# Editing a minibinder against a heavy-metal-associated domain-containing protein

The target is a heavy-metal-associated domain-containing protein from a Deltaproteobacteria bacterium, and the sequence used here may be just one domain of it.

Target sequence: MDNTQVVDEFLDNIRYLKVVHHVPGRIRVKASLAGIMKFAGVDQQAMKEVIARIPGIRDYRLNKKAFSVVIEYDTEKLAFELWEKIGRLSENPQNREEVKNQLLDILSD

The starting minibinder, 79 residues long: MGVQEFADIVIDSVPKDEFPDEDLNKLYSFLMGLSKKQLDELLDALAAETRRRGLSDEVIDEAKQFSIILWNIAQEMAQ

The site on the target combines a nonpolar helix face (Leu33, Ile36 and Met37) with nearby Ala40 and a strand residue, Phe67. It also includes basic side chains: Lys18, Arg28 and Lys30 on strands, and Lys64 and Lys65 in a helical segment. The binder meets this surface mainly with helix 4, helix 2 and the loop leading into helix 2.

All structures and binding effects here are computed, not measured, and may be mistaken. Each mutant is compared with the parent sequence, meaning the best design up to that point.

## D17E+E18D

These edits exchange two acidic residues in the binder's loop. Asp17 hydrogen-bonds to the backbone of target Leu33 and Ala34, and Glu18 forms a salt bridge with target Lys18.

The pair is predicted to be tolerated, with no real gain, so the parent sequence stays. Glu17 now rests against target Leu33 and makes a backbone hydrogen bond to Lys18, which the shorter Asp18 hardly reaches. Binder Leu24 and Glu62 also pick up target Ala66 and Leu33, respectively. The new contacts may offset the lost ones.

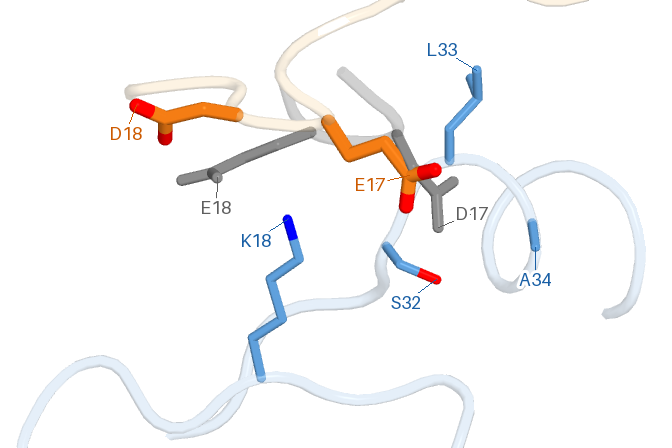
D17E+E18D beside target Lys18, Ser32, Leu33 and Ala34, with old side chains in gray, new ones in orange and target residues in blue. These views use one predicted model apiece and draw its polar contacts as dashes; a bond that most other predictions lack is treated as absent in the text.

## I69E

Binder Ile69, on helix 4, sits against target Ile36, Met37, Ala40 and Phe67. This edit replaces it with glutamate.

Predicted affinity falls sharply, and the edit is dropped. The mutant cannot be placed reliably on the target, so there are no new contacts to read. The likely problem is that a carboxylate entering this nonpolar patch must shed its water without gaining a charged partner.

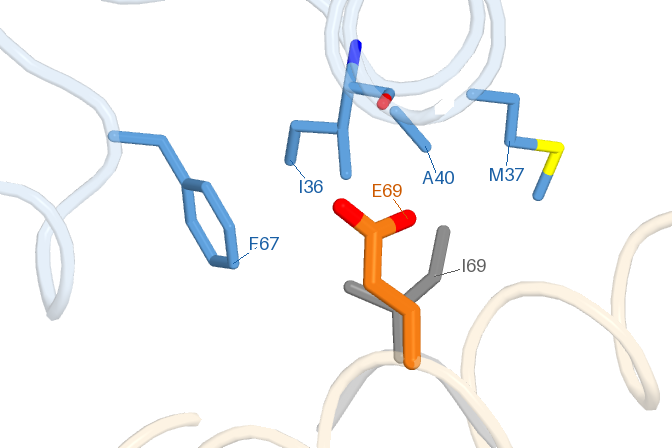
I69E overlaid on the parent's pose, with target Ile36, Met37, Ala40 and Phe67.

## N25D+F66L

Binder Asn25, on helix 2, has no consistent contact with the target. Phe66, on helix 4, leans on target Leu33 and Ile36.

This mutant outperforms the parent sequence in silico and replaces it. Asp25 still has no regular partner, while Leu66 keeps the phenylalanine's contacts and adds target Met37. Binder Val14 loses its packing against target Leu33. A smaller, branched side chain may fit the target's helix face better, but extra negative charge could also suit this basic site, and neither edit is tested alone.

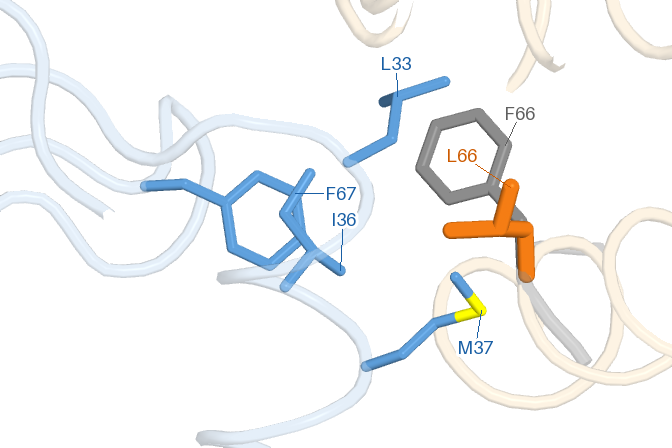
F66L with target Leu33, Ile36, Met37 and Phe67.

## F19Q

In the binder's loop, Phe19 touches target Leu33 and hydrogen-bonds through its backbone to target Lys30. Here it becomes glutamine.

The calculation disfavors the edit, and Phe19 stays. Gln19 hydrogen-bonds to the backbone of target Ala31 and Ala66 and contacts Ile36, and binder Val14 regains target Leu33. However, binder Leu66 loses target Met37, and binder Glu76 loses its salt bridge to target Lys64. New hydrogen bonds apparently do not repay the loss of the aromatic ring and the disturbance along helix 4.

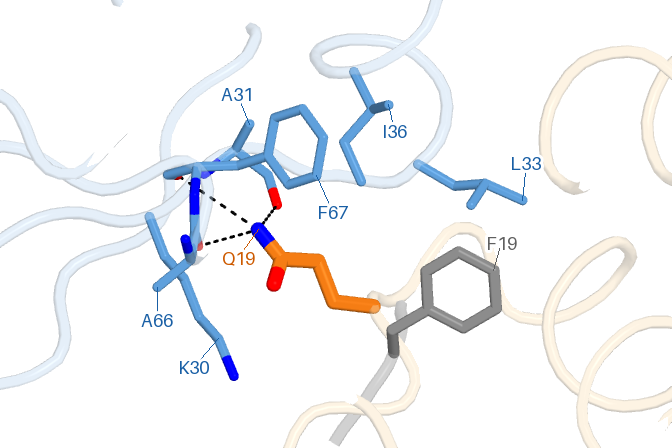
F19Q among target Lys30, Ala31, Leu33, Ile36, Ala66 and Phe67.

## Q65Y+I73D

Both edits lie on binder helix 4, where Gln65 contacts target Met37 and Ile73 contacts target Phe67.

The combination is predicted to be severely damaging and is discarded. No trustworthy bound arrangement emerges. I73D is the stronger suspect, since aspartate puts a charge against an aromatic ring and is a poor helix former, though the bulky tyrosine may contribute.

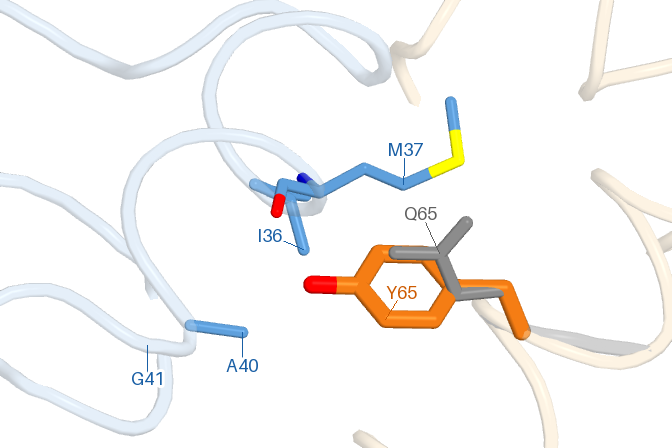
Q65Y superimposed on the parent's pose, near target Ile36, Met37, Ala40 and Gly41.

## T50A

Thr50, on binder helix 3, makes no lasting contact with the target and is trimmed to alanine.

Predicted affinity is essentially unchanged, and the edit is not carried forward. Ala50 also stays off the interface, which probably explains the result. A backbone hydrogen bond appears from binder Lys16 to target Lys18, without evident benefit.

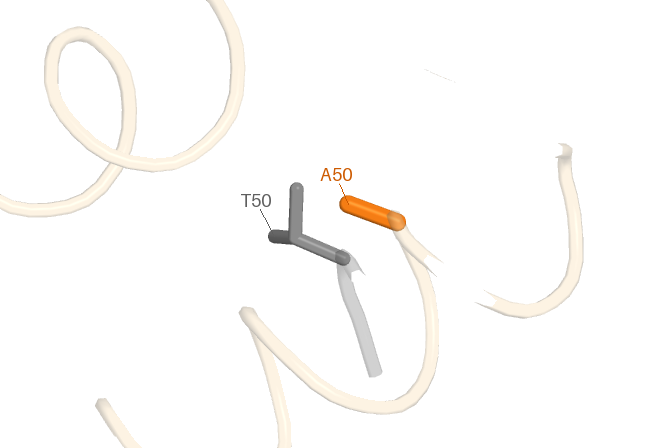
T50A on the binder, with no target residue near enough to draw.

## M77L

Met77, near the end of binder helix 4, lies against target Lys65. The edit substitutes leucine.

In silico, the mutant performs about as well as the parent sequence, which is retained. Leu77 makes the same contact, and binder Leu24 gains target Ala66. Lysine has a long hydrocarbon stem below its charged tip, and either side chain seems able to cover it.

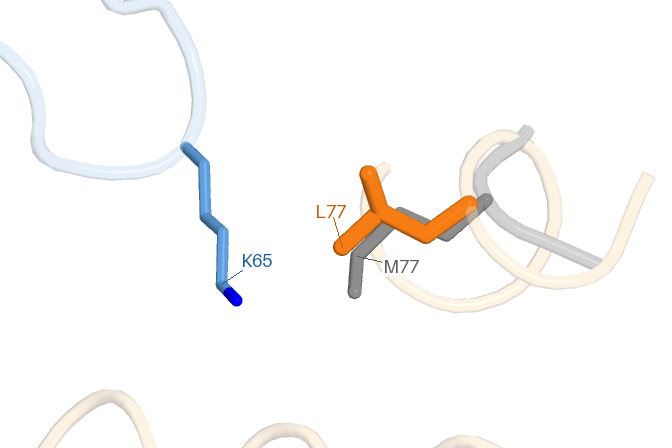
M77L next to target Lys65.

## F19E+M77Y

Glutamate replaces binder Phe19, which contacts target Lys30 and Leu33, and tyrosine replaces binder Met77, which contacts target Lys65.

The calculation strongly disfavors this mutant, and it is set aside with no dependable model of the complex. Since glutamine at position 19 is also disfavored, a plausible reading is that this spot needs a nonpolar side chain despite the lysine nearby. The tyrosine's share cannot be separated out.

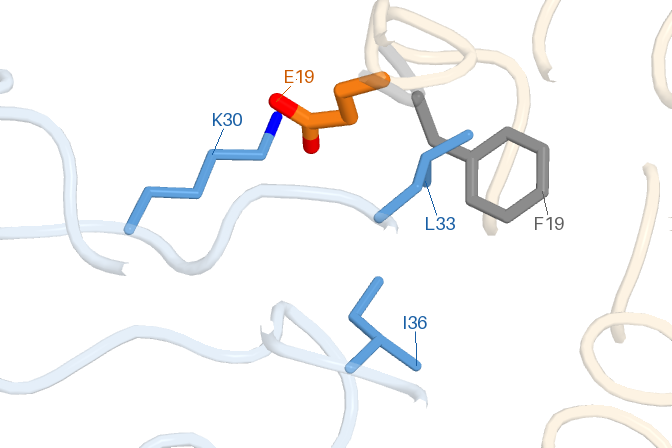
F19E placed on the parent's pose, with target Lys30, Leu33 and Ile36.

## D21E+L24P+L66F+L70A

On binder helix 2, Asp21 forms a salt bridge with target Lys30, and Leu24 touches target Phe67. On helix 4, Leu70 also touches that ring, while Leu66, which here reverts to phenylalanine, meets target Leu33, Ile36 and Met37.

Predicted affinity falls steeply, and none of the edits is kept. The binding mode becomes uncertain. Proline may distort helix 2, and together with Ala70 it would strip packing from around target Phe67. Binder Phe66 is compatible with the starting complex, so the reversion alone is an unlikely explanation.

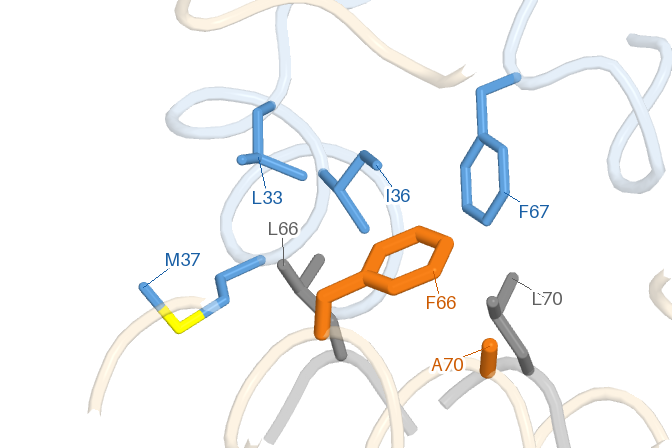
L66F+L70A with target Leu33, Ile36, Met37 and Phe67.

## V14R+M77Q

Val14, on binder helix 1, only grazes target Leu33, and binder Met77 rests on target Lys65. Both receive polar side chains.

The mutant underperforms in silico, leaving the parent sequence in place. Arg14 does reach target Leu33, and binder Leu24 gains target Ala66, but Gln77 has no stable contact. Along helix 4, Glu62 loses target Met37, and Leu66 and Ile69 lose target Ile36. Either edit could be shifting that helix on the nonpolar patch.

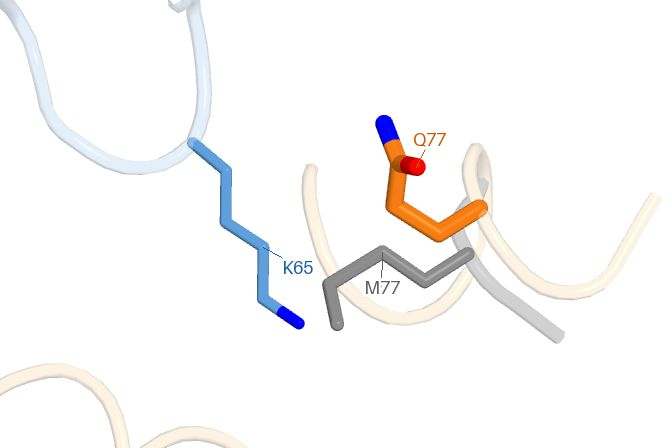
M77Q beside target Lys65.

## D21Q+Y28V

These edits change binder helix 2. Asp21 pairs with target Lys30, while Tyr28 lies along target Lys65 and hydrogen-bonds to its backbone.

Together they are predicted to be highly damaging, and both are dropped. The calculation finds no convincing placement for the binder. Glutamine cannot form a salt bridge, and valine lacks tyrosine's reach and hydroxyl, so helix 2 probably loses its polar anchors. Which loss matters more is unresolved.

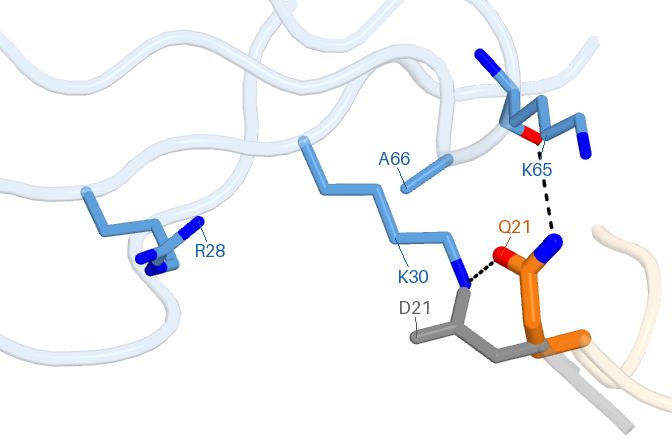
D21Q with target Arg28, Lys30, Lys65 and Ala66.

## E18D+E62Q

Binder Glu18, the salt-bridge partner of target Lys18, is shortened. Binder Glu62, which touches target Met37 from helix 4, is neutralized.

The calculation shows no clear preference, so the parent sequence is unchanged. Asp18 contacts target Lys18 and forms a salt bridge with Lys30 instead, and Gln62 stays on target Met37. Binder Leu24 and Leu66 lose target Phe67 and Met37, respectively. Neither the original salt bridge nor the charge at position 62 looks essential.

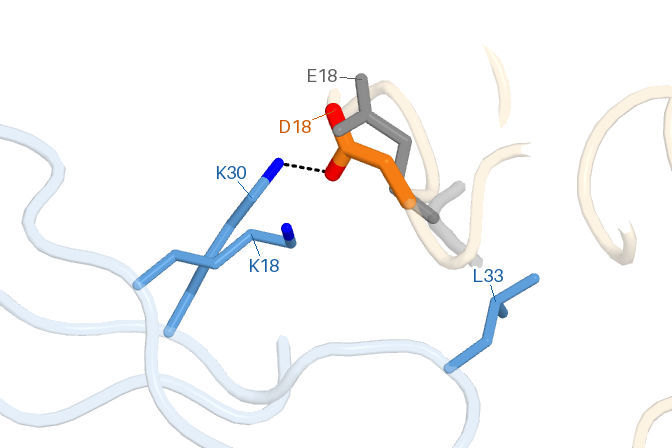
E18D near target Lys18, Lys30 and Leu33.

## L66M+M77E

Binder Leu66, against target Leu33, Ile36 and Met37, becomes methionine. Binder Met77, against target Lys65, becomes glutamate.

Predicted affinity falls, and the mutant is not adopted. Met66 keeps target Ile36 and Met37 but loses Leu33, while binder Leu24 gains target Ala66. Glu77 touches target Lys65 without forming a salt bridge, a reminder that adjacent opposite charges need not pair. Poorer nonpolar packing at either edited position could account for the result.

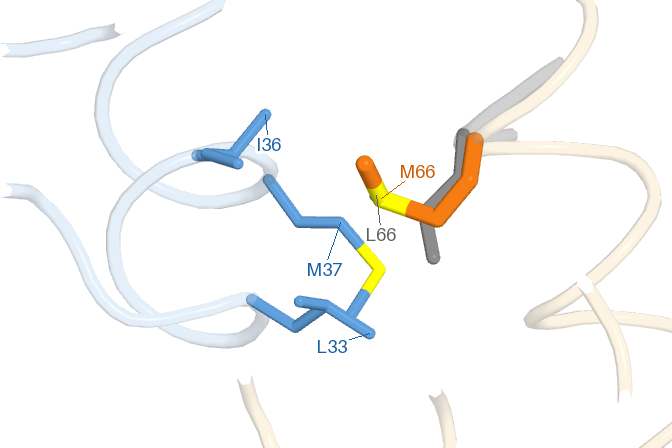
L66M with target Leu33, Ile36 and Met37.

## M1S+E18N+E62Q+W71Y

The binder's N-terminal Met1 and its helix 4 residue Trp71 have no persistent target contacts. Glu18 pairs with target Lys18, and Glu62 touches target Met37.

This set is predicted to be advantageous, and the mutant becomes the parent sequence. Asn18 contacts target Lys18 without the salt bridge, Gln62 remains on target Met37, and Ser1 and Tyr71 stay out of the interface. The contacts do not explain the gain, and no single edit can be credited.

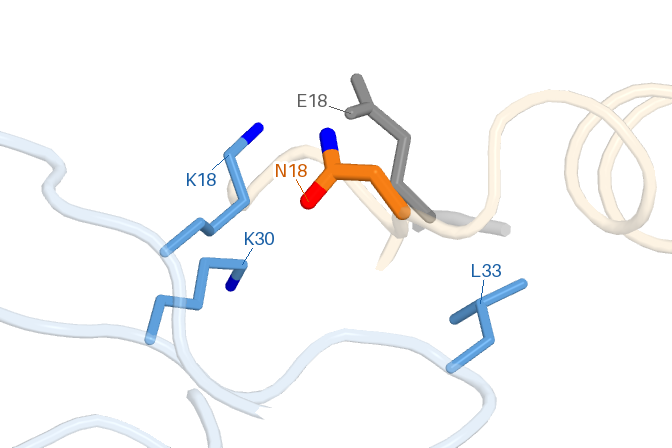
E18N beside target Lys18, Lys30 and Leu33.

## Q65L

Gln65, on binder helix 4, lies against target Met37 and is changed to leucine.

The edit is predicted to be tolerated but brings no advantage, so Gln65 remains. Leu65 makes the same contact. The position may lie at the rim of the nonpolar patch, where a more hydrophobic side chain adds little.

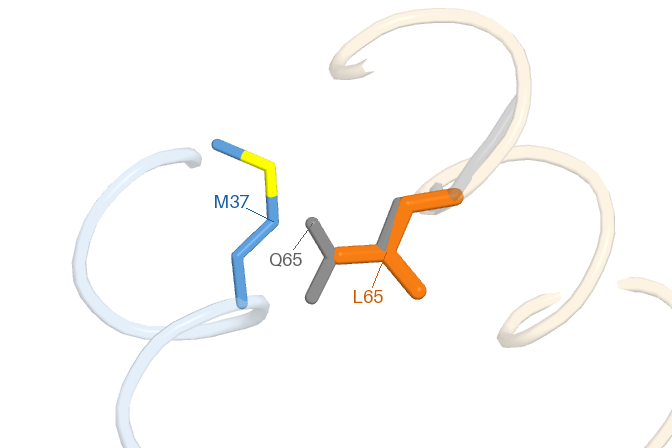
Q65L next to target Met37.

## P15I

Pro15, at the end of binder helix 1, has no regular target contact. Isoleucine takes its place.

The calculation favors this edit, and it is carried forward. Ile15 does not engage the target itself, but its neighbors rearrange. Binder Val14 regains target Leu33, Asp17 forms a salt bridge with target Lys18, and Phe19 reaches target Ile36. In exchange, Asp17 gives up its backbone-to-backbone hydrogen bond with target Leu33 and its bond to Ala34, and binder Gln62 leaves target Met37. Removing proline's backbone constraint may let the adjoining loop settle more comfortably.

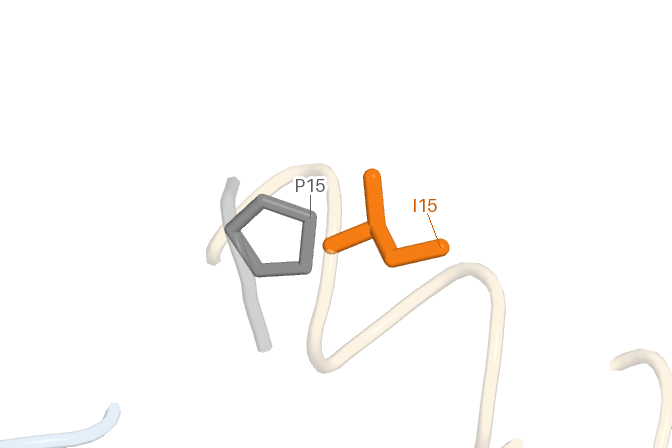
P15I on the binder, with no target residue within drawing range.

## What this target wants from a binder

The best design overall: SGVQEFADIVIDSVIKDNFPDEDLDKLYSFLMGLSKKQLDELLDALAAETRRRGLSDEVIDQAKQLSIILYNIAQEMAQ

It carries M1S+P15I+E18N+N25D+E62Q+F66L+W71Y. It far outperforms the starting design in silico, and its interface is predicted with confidence.

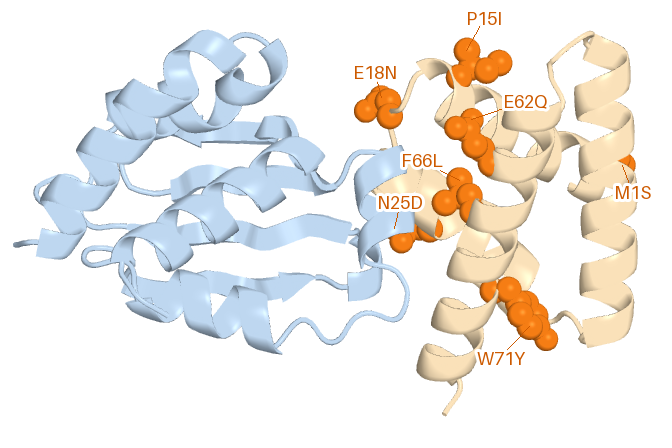
The whole final complex, with the target in pale blue, the binder in pale orange and side chains that differ from the start as orange spheres.

The predictions favor a nonpolar center. Binder Ile69, spanning target Ile36, Met37, Ala40 and Phe67, has direct support from a single edit, as does Phe19, which covers target Leu33 and Ile36. Binder Leu24, Leu70 and Ile73 surround target Phe67, and Leu66 meets target Ile36. Aliphatic side chains appear to suit these positions, although that evidence comes from combined edits.

Around this center, the favored design engages the target's basic residues. Binder Asp17 pairs with target Lys18, Asp21 with target Arg28 and Lys30, and Glu76 with target Lys64. Target Lys65 takes a backbone hydrogen bond from binder Tyr28 and nonpolar cover from position 77, where methionine or leucine serves. Binder positions 18, 62 and 65 are more permissive, and position 15 shows that a residue outside the interface can still raise predicted affinity.

The predictions argue against a charge at binder position 69 and a polar side chain at 19. Less directly, they disfavor aspartate at 73, polar residues at 77, proline at 24 combined with a small residue at 70, and removing Asp21 and Tyr28 together. Although the site is rich in lysine, acidic side chains are favored at its edges, with the middle kept hydrophobic.